# Eighteen residue positions, one carrier domain: an antibody Fv on an actinomycete protein

The target is a carrier domain-containing protein from Actinomycetes, and the sequence here may be one domain of a longer chain. Carrier domains are small helical proteins that hold biosynthetic intermediates on a flexible arm attached to a serine. The binder is an antibody Fv, a heavy and a light variable domain. Every complex described here is a computed model, and every verdict on binding is a prediction drawn from such models, not a measurement.

Target sequence: MPDTTDTRAAIEAAARDQLSLVLVPEVEPEAIDPGADMVAAYGLTSLNKVLFLTEVCEETGVDLAHFTEHDLADMKTLGDVTEALARHHHATTGA

Starting design, heavy chain then light chain: VH: QVQLKQSGPGLVAPSQSLSITCTVSGFSSSHYIVSWVRQPPGKGLEWLGVIASPDLGLYNSALKSRLTISKDNSKSQVFLKMNSLQSEDTARYYCASLVNIYQYTKYWGQGTSVTVSA VL: DVLMTQSPLSLPVSLGDQASISCRSSQSLLNSLGPNYIEWYLQKPGQSPKLLIYKLSKRASGVPNRFSGSGSGTDFTLKISRVEAEDLGVYYCFQEAQEPMTFGGGTKLEIK

Predicted starting complex, target first:
Amino acid sequence: MPDTTDTRAAIEAAARDQLSLVLVPEVEPEAIDPGADMVAAYGLTSLNKVLFLTEVCEETGVDLAHFTEHDLADMKTLGDVTEALARHHHATTGA
Amino acid sequence: QVQLKQSGPGLVAPSQSLSITCTVSGFSSSHYIVSWVRQPPGKGLEWLGVIASPDLGLYNSALKSRLTISKDNSKSQVFLKMNSLQSEDTARYYCASLVNIYQYTKYWGQGTSVTVSA
Amino acid sequence: DVLMTQSPLSLPVSLGDQASISCRSSQSLLNSLGPNYIEWYLQKPGQSPKLLIYKLSKRASGVPNRFSGSGSGTDFTLKISRVEAEDLGVYYCFQEAQEPMTFGGGTKLEIK
Repeated sequence: MPDTTDTRAAIEAAARDQLSLVLVPEVEPEAIDPGADMVAAYGLTSLNKVLFLTEVCEETGVDLAHFTEHDLADMKTLGDVTEALARHHHATTGA
Repeated sequence: QVQLKQSGPGLVAPSQSLSITCTVSGFSSSHYIVSWVRQPPGKGLEWLGVIASPDLGLYNSALKSRLTISKDNSKSQVFLKMNSLQSEDTARYYCASLVNIYQYTKYWGQGTSVTVSA
Repeated sequence: DVLMTQSPLSLPVSLGDQASISCRSSQSLLNSLGPNYIEWYLQKPGQSPKLLIYKLSKRASGVPNRFSGSGSGTDFTLKISRVEAEDLGVYYCFQEAQEPMTFGGGTKLEIK
């Protein structure tokens, strides 16, 4: 459980950083509401959502190929992104 | 150096299909995004779509019914396929990739000139 | 679909002039945070397009500071403070705020 919790926290931190960077203007990572709809609250475009997910996957080691267009449509909040990636993250501890 | 090299036929008969391959090299990771753009002779640019992974892409809705963009991660290749070609599909077709979101660097293929003639 | 209308279609200049190219969208491209996802490209004869400006006003790597982008809502402008010979070609605006993403019709920058 501790490794899973640390993994989720690392994924959330990466998602906050990458969402902050694709938004124009940037929103501080700490100011992002993980429950807010990213389109409605932050104006996230479809292309920038794809870019954002790609970068979070690169940073966290989650394989982007796990996600389809339907999965992306279901990721409405930062919390949704974190949860979806956490389900597919491979633990590196003990490797 | 990042490079995008295109291959595919230059002359296509009407009603036939087009297939263009964009081979990507020089990336440090397999997570790259490729866009497709075309330009009819003497005219402007038209966005066709973008692909990030085999099941994740965005498509120009006007062309969606006859356009497929696909990605083969094992070969570092992205494909543009278009069915039912007509004379108005005559254009130079480009692939382009966004390499670095922080520096926002784009690299373009050399373009593939496609002529649809009887 | 968002129509991007550029003006002028042709812009003859002398080297050293300031140039201003306009792009107007058929509907507002503002989002809840304000700024617009607007890009500007230069295509020189026989070449692939080259990105100049992204995210409305940010210069792409290697692009000189004589290029600047601005605008809001439906009205966008690319300015070149002192035109040089390598600046000649066709300029396109591009919006990635709404699907399908669309280019403007182009503005040809050419010598008088």

Residues are numbered sequentially along each chain. The site on the target is built largely from helices, with loops between them. Its center is the helical stretch from S46 to E58, where L47, V50, L51 and T54 offer a mostly nonpolar surface and E55 and E58 add negative charge. On one side lie Q18 to V22 and the loop L23 to E26; on another, L64 to L72. In the starting model, the heavy chain covers the central helix and the L64 to L72 side, while the light chain sits over L21 to E26, A40 to T45, and the S46 and L47 end of the helix.

**Trial 1.** Two mutations come together: N to T at position 100 in heavy CDR-H3, and N to S at position 36 in light CDR-L1. Neither asparagine has a steady contact with the target. The pair is predicted to be helpful, and both mutations enter the working design. Heavy T100 now packs on the target's E55 and hydrogen-bonds to it, while light S36 still touches nothing steadily. The small polar threonine probably suits the acidic E55, but the pair was not separated, so neither mutation can claim the gain.

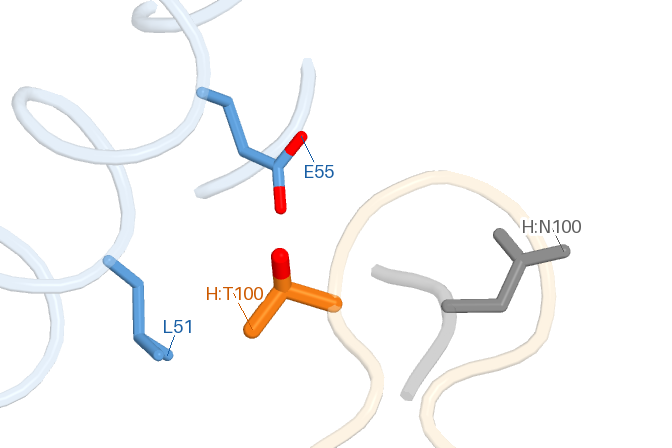
Heavy N100T, old side chain gray and new one orange, with the target's L51 and E55 in blue; the old binder is laid onto the new pose. The close-ups each come from a single predicted structure, whose polar contacts are dashed; the description keeps to bonds found in a majority of the models.

**Trial 2.** The mutations are S to H at position 29 in heavy CDR-H1 and K to V at position 55 in light CDR-L2. Heavy S29 only grazes the target's E58. Light K55 packs on V22 and V24 and hydrogen-bonds to the backbone of L21. Together they are predicted to be harmful, and the working design stays as it was. Heavy H29 still only grazes E58, whereas light V55 keeps V24 but loses V22 and the hydrogen bond. A likely reason is that valine cannot replace lysine's polar contact, though the histidine may also contribute.

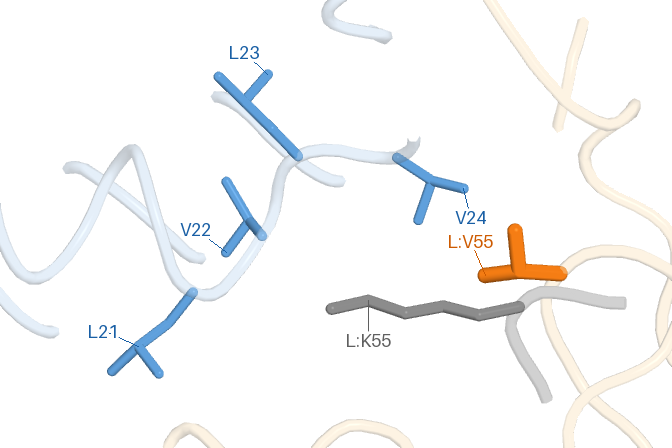
Light K55V, with the target's L21, V22, L23 and V24.

**Trial 3.** Here S becomes N at position 53 in heavy CDR-H2, and I becomes R at position 101 in heavy CDR-H3. S53 packs on the target's L64, and I101 on E55. The prediction for the pair is harmless, with no real change either way, and neither is carried forward. N53 still packs on L64. R101 forms salt bridges with E55 and E58, as its positive charge would suggest, yet the new attraction brings no predicted gain. The contacts do not show what offsets it.

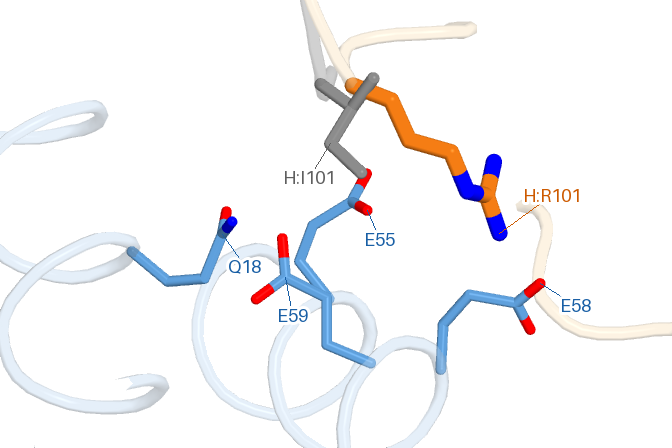
Heavy I101R, with the target's Q18, E55, E58 and E59.

**Trial 4.** A single mutation, Y to W at position 59 in heavy CDR-H2, changes a residue that just brushes the target's E69. It is predicted to be harmless, and the working design does not change. W59 has no steady contact of its own, though heavy I33 picks up packing on V50. The likely reason is simple: one large aromatic replaces another at a spot that contributes little contact.

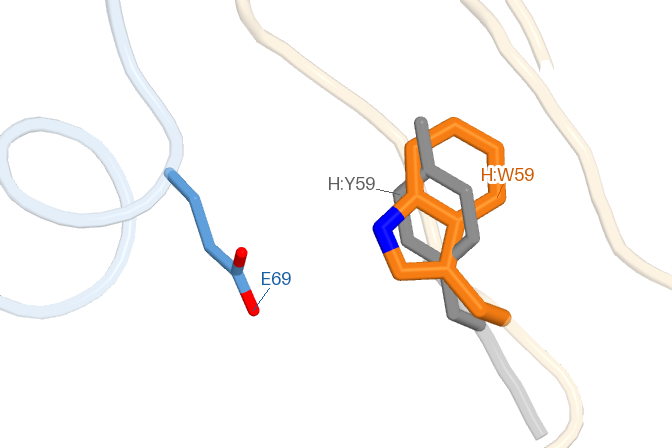
Heavy Y59W, with the target's E69.

**Trial 5.** In light CDR-L3, M becomes P at position 101. The methionine packs on the target's L47. This mutation, made alone, is predicted to be helpful, and P101 joins the working design. The proline hardly meets L47, and light Y37 loses a hydrogen bond to the backbone of V24, while heavy I101 gains packing on Q18 and L21. Proline is the smaller side chain and may ease the fit, but the contacts do not clearly account for the gain.

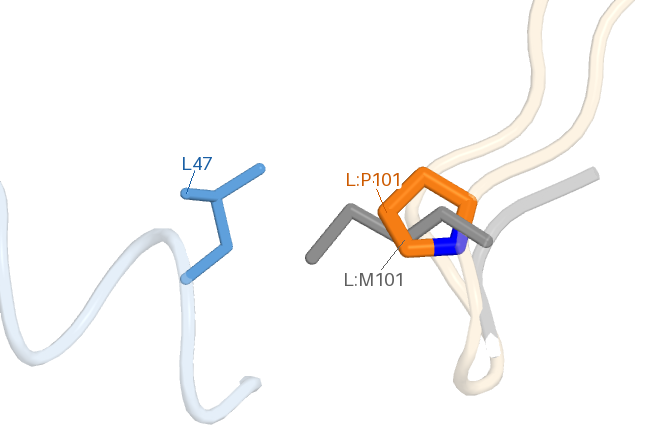
Light M101P, with the target's L47.

**Trial 6.** The mutation is I to R at position 33 in heavy CDR-H1. I33 packs on the target's V50, L51 and T54, in the middle of the site. The change is predicted to be very harmful and is dropped. R33 keeps only L51, and neighboring contacts go too, including the packing of heavy V50 on L47 and of heavy L58 on V50. Most likely, a long charged side chain is poorly suited to this largely nonpolar patch.

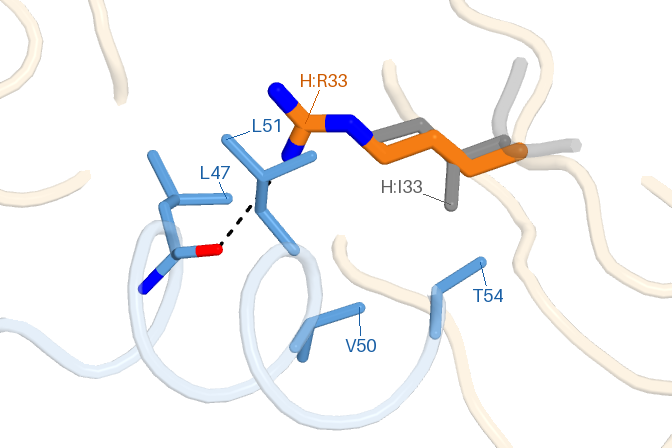
Heavy I33R, with the target's L47, V50, L51 and T54.

**Trial 7.** Y becomes G at position 32 in heavy CDR-H1, and K becomes R at position 55 in light CDR-L2. Y32 only skims the target's T54. K55 packs on V24, hydrogen-bonds to the backbone of L21 and L23, and makes a salt bridge with E26. A large loss is predicted for the pair, so the working design is kept. R55 holds on to V24 alone, and heavy S29 and H31 lose contacts at C57 and E58. Since arginine carries the same charge as lysine, charge alone does not explain the lost salt bridge; its different size and shape may matter. The removal of the tyrosine side chain is an equally open suspect.

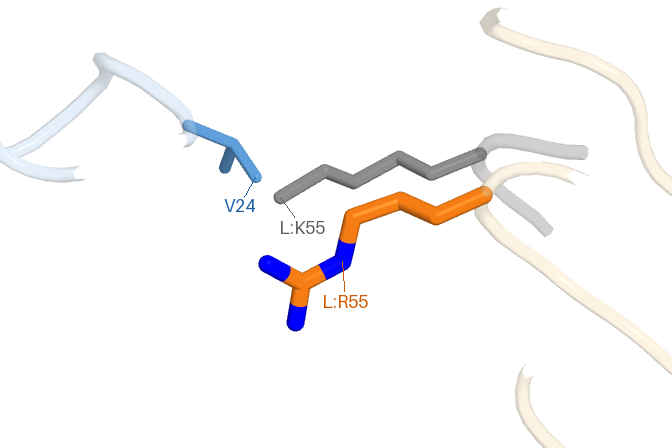
Light K55R, with the target's V24; the old binder is laid onto the new pose.

**Trial 8.** At position 53 in heavy CDR-H2, S becomes W. The serine packs on the target's L64. This one is predicted to be very harmful, and S53 stays. W53 in fact gains contacts: it packs on L64 and L72 and hydrogen-bonds to the backbone of L64 and F67. But heavy H31 loses hydrogen bonds to E58 and to the backbone of L64, and heavy D55 loses its packing on T68. The tryptophan is probably too bulky here, displacing its neighbors.

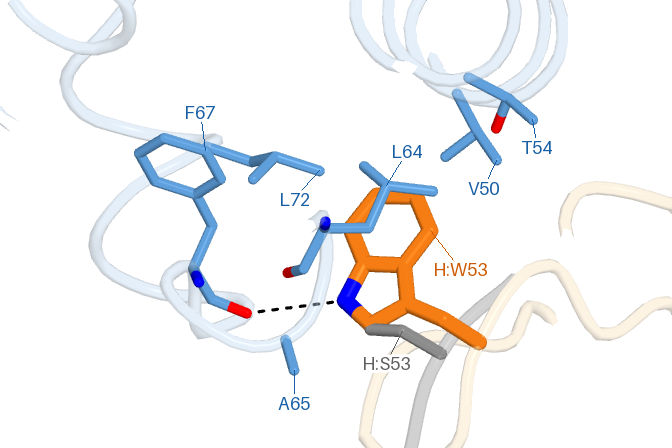
Heavy S53W, with the target's V50, T54, L64, A65, F67 and L72.

**Trial 9.** L to A at position 56, also in heavy CDR-H2, alters a residue that packs on the target's E69 and L72. By prediction the mutation is very harmful, and the leucine remains. A56 still reaches E69 but not L72, and heavy S29 and H31 lose contacts at C57 and E58. The likely reason is size: alanine is too short to fill the nonpolar space beside L72.

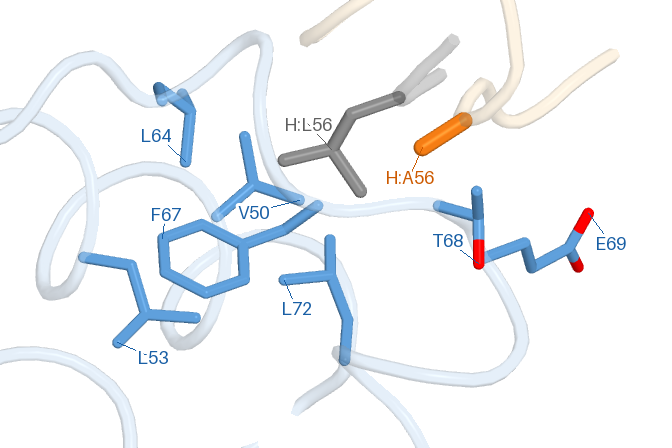
Heavy L56A, with the target's V50, L53, L64, F67, T68, E69 and L72.

**Trial 10.** Two positions along, L becomes F at position 58 in heavy CDR-H2. L58 packs on the target's S46, L47 and V50. The prediction is harmless, about level with the working design, which therefore keeps its leucine. F58 still packs on L47 and V50 but not on S46. Both side chains are large and nonpolar, which probably explains why the exchange matters so little.

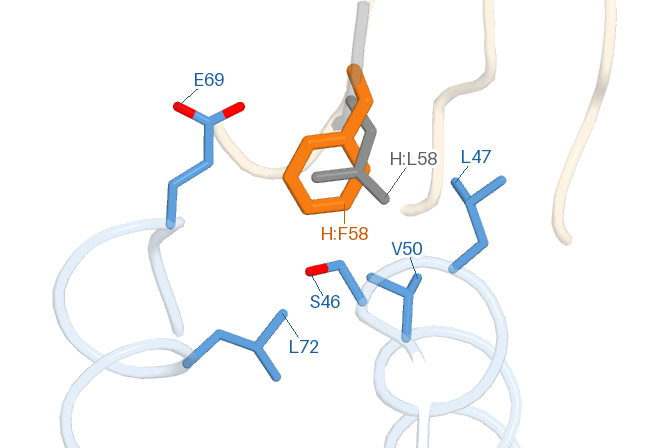
Heavy L58F, with the target's S46, L47, V50, E69 and L72.

**Trial 11.** In light CDR-L1, P becomes I at position 35. The proline packs on the target's V24 and P25. The mutation is predicted to be very harmful and goes no further. The model no longer settles on a trustworthy pose, so there are no new contacts to interpret. Isoleucine is nonpolar too, so a change in polarity does not explain the result.

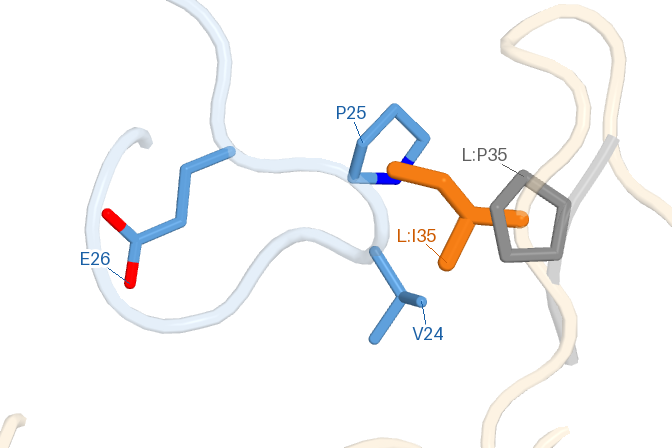
Light P35I, with the target's V24, P25 and E26; the variant is laid onto the earlier design's pose.

**Trial 12.** L to Y at position 56 in heavy CDR-H2 is paired with Y to L at position 37 in light CDR-L1. L56 packs on the target's E69 and L72. Y37 packs on V24, T45 and N48 and hydrogen-bonds to the backbone of V22. The pair is predicted to be very harmful and is set aside. Y56 keeps both of its neighbors, but L37 retains only V24, the whole pose shifts, and heavy H31 loses contacts at C57 and E58. Leucine lacks tyrosine's polar group, a plausible part of the loss, though the two mutations cannot be told apart.

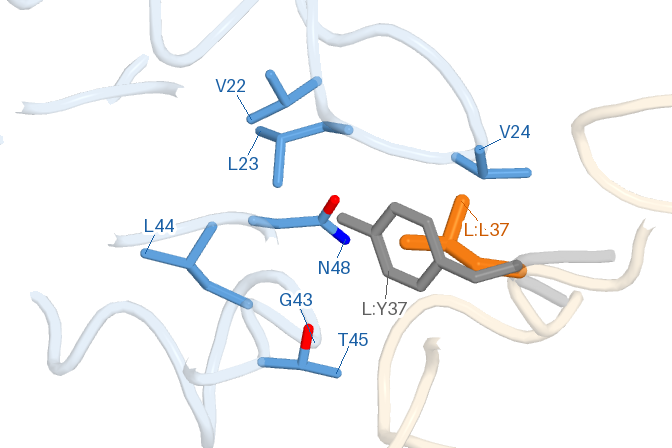
Light Y37L, with the target's V22, L23, V24, G43, L44, T45 and N48.

**Trial 13.** G becomes N at position 57 in heavy CDR-H2, and P becomes L at position 101 in light CDR-L3. G57 is just within reach of the target's E69, and P101 of L47. Together they are predicted to be harmful, and the working design is unchanged. N57 fares no better with E69. L101 does pack on L47, while heavy L58 loses V50. So extra nonpolar contact at L47 does not bring a predicted gain, and the contacts do not say which mutation costs more.

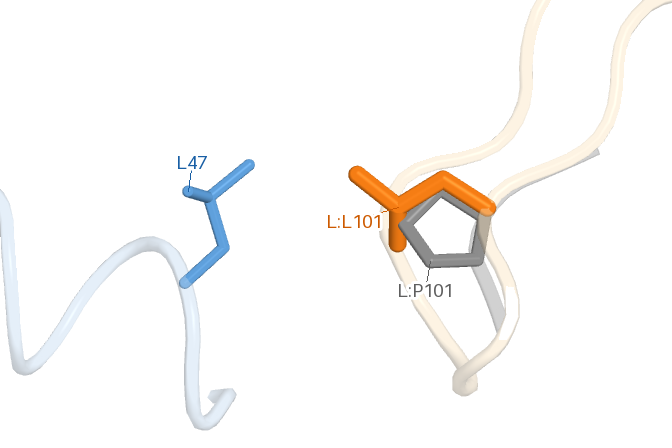
Light P101L, with the target's L47.

**Trial 14.** The mutation is V to R at position 99 in heavy CDR-H3. V99 makes only slight contact with the target's E55. It is predicted to be helpful, and R99 enters the working design. The arginine packs on E55 and forms a salt bridge with it. Heavy S28 and H31 also gain hydrogen bonds, to E58 and to the backbone of C57 and V62, while heavy I101 gives up its packing on Q18, L21 and V22. Opposite charges at R99 and E55 are the likely reason.

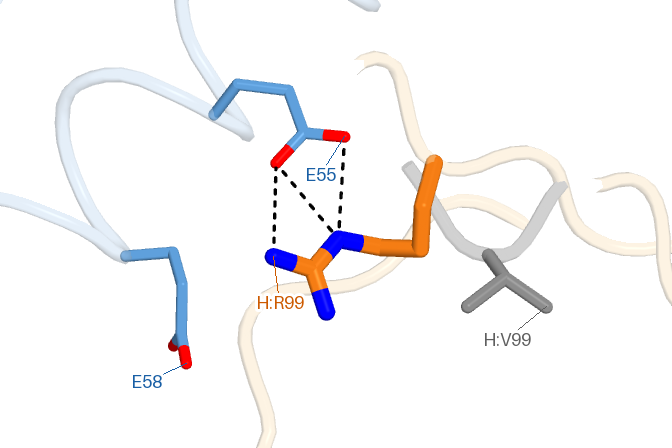
Heavy V99R, with the target's E55 and E58.

**Trial 15.** G to I at position 57 in heavy CDR-H2 comes with L to N at position 33 in light CDR-L1. G57 again sits at the margin of the target's E69; L33 packs on Y42. The pair is predicted to be harmless, and neither mutation is adopted. I57 makes no more of E69 than glycine does. N33 packs on P25 and Y42 and hydrogen-bonds to the backbone of A41 and Y42. Its polar contacts may make up for the nonpolar side chain it replaces.

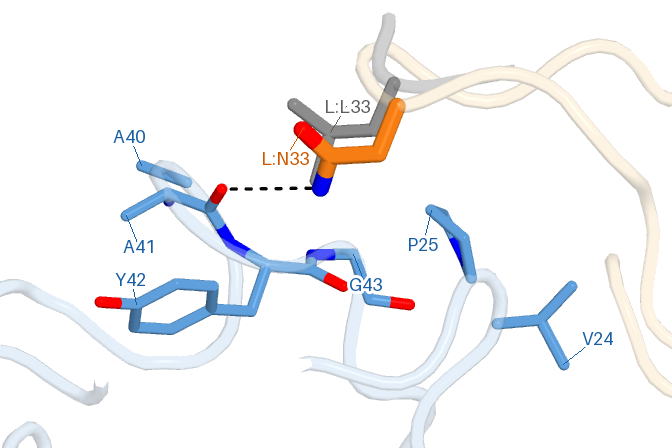
Light L33N, with the target's V24, P25, A40, A41, Y42 and G43.

**Trial 16.** Y becomes I at position 32 in heavy CDR-H1, and S becomes R at position 36 in light CDR-L1. Y32 has a glancing contact with the target's T54, and S36 with V24. The two together are predicted to be very harmful, and both are discarded. R36 packs on G43 and hydrogen-bonds to its backbone, but I32 touches nothing steadily, and heavy S28, S29 and H31 lose hydrogen bonds at C57 and E58. Losing the aromatic ring at position 32 may unsettle CDR-H1, but the arginine is not cleared.

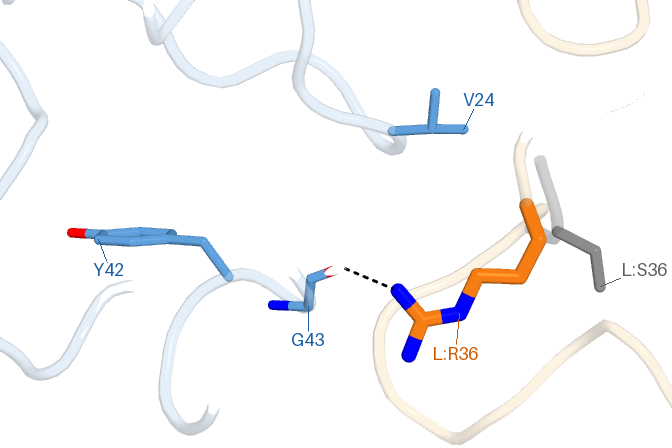
Light S36R, with the target's V24, Y42 and G43.

**Trial 17.** At position 55 in heavy CDR-H2, D becomes E. The aspartate packs on the target's T68, and its backbone hydrogen-bonds to the backbone of E69. This mutation is predicted to be harmless, and the working design keeps D55. E55 on the heavy chain makes the same contacts. That fits a swap that preserves the negative charge and adds only a little length.

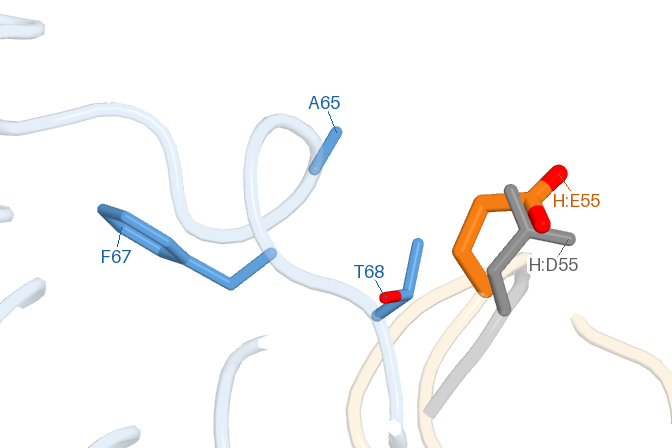
Heavy D55E, with the target's A65, F67 and T68.

**Trial 18.** I becomes G at position 101 in heavy CDR-H3. In the working design, which now carries R99, this isoleucine has no steady contact with the target. The mutation is predicted to be harmful and is not kept. G101 comes only marginally near Q18 and L21. Heavy T100 gains a hydrogen bond to E55, but R99 loses its packing there, and S28 and H31 lose hydrogen bonds. Removing the side chain may disturb its neighbors, though the direct contacts at position 101 do not explain the result.

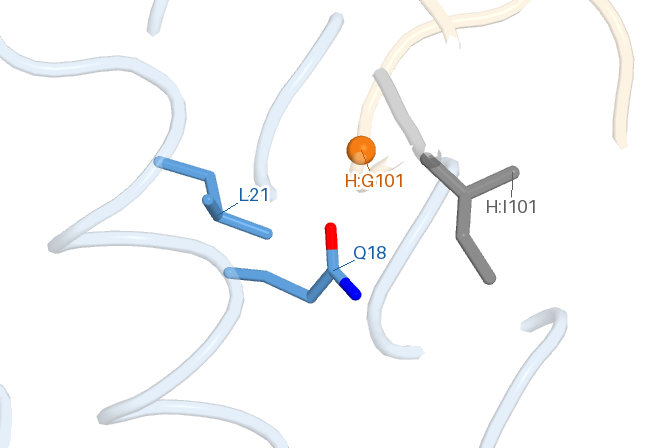
Heavy I101G, with the target's Q18 and L21.

The best design overall is therefore the one reached in trial 14. It differs from the start by four mutations: heavy V99R and N100T, and light N36S and M101P. It is predicted to be far better than the starting design, and its modeled interface is confident.

Final design, heavy chain then light chain: VH: QVQLKQSGPGLVAPSQSLSITCTVSGFSSSHYIVSWVRQPPGKGLEWLGVIASPDLGLYNSALKSRLTISKDNSKSQVFLKMNSLQSEDTARYYCASLRTIYQYTKYWGQGTSVTVSA VL: DVLMTQSPLSLPVSLGDQASISCRSSQSLLNSLGPSYIEWYLQKPGQSPKLLIYKLSKRASGVPNRFSGSGSGTDFTLKISRVEAEDLGVYYCFQEAQEPPTFGGGTKLEIK

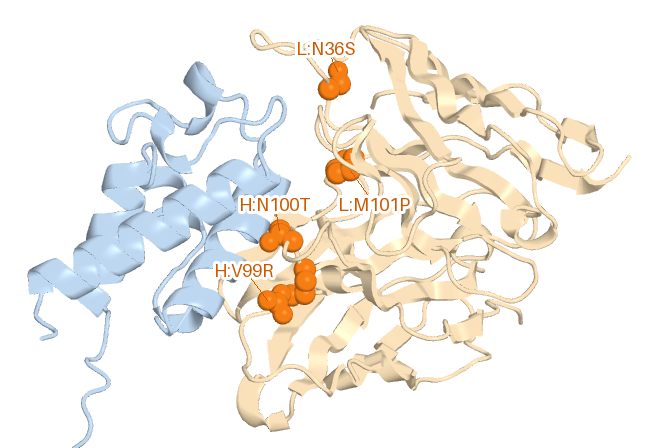
The whole final complex, target pale blue and binder pale orange, with the side chains that differ from the start shown as orange spheres.

What does this target want from a binder? Over the central helix, the predictions favor nonpolar side chains on the heavy chain. I33 sits against L51 and T54, where arginine is predicted to be very harmful. Position 58 accepts leucine or phenylalanine against L47 and V50. Position 56 favors leucine beside L72: alanine appears too small, and tyrosine failed only in company with another mutation. Position 53 favors a small residue near L64. Serine serves well, asparagine was harmless alongside a second mutation, and tryptophan is predicted to be very harmful.

The acidic E55 favors a positive charge at heavy position 99. Charge is not a universal remedy, however, since the arginine tried at position 101 in trial 3 made salt bridges without a predicted gain. Glycine at 101 is best avoided. T100 also suits E55 in the models, but it arrived together with light N36S. Position 55 of the heavy chain accepts either acid. Y32 looks worth keeping, since both pairs that removed it were predicted to be very harmful, although neither isolates it.

On the light chain, the predictions favor P35 against V24 and P25, and proline over methionine at position 101. K55, which reaches E26 and the backbone of L21 and L23, and Y37, which reaches V22, V24, T45 and N48, also look valuable, but their replacements were always tested in pairs. Position 33 seems to accept leucine or asparagine. Heavy positions 57 and 59 touch the target little, and neither offered a predicted gain.

The broader lesson is that a new contact is not automatically an improvement. Tryptophan at heavy 53 and leucine at light 101 both added contacts in variants predicted to be worse. What the predictions favor is nonpolar packing on the central helix, positive charge placed where it meets E55 and E26, and no bulk or charge that disturbs the neighboring loops.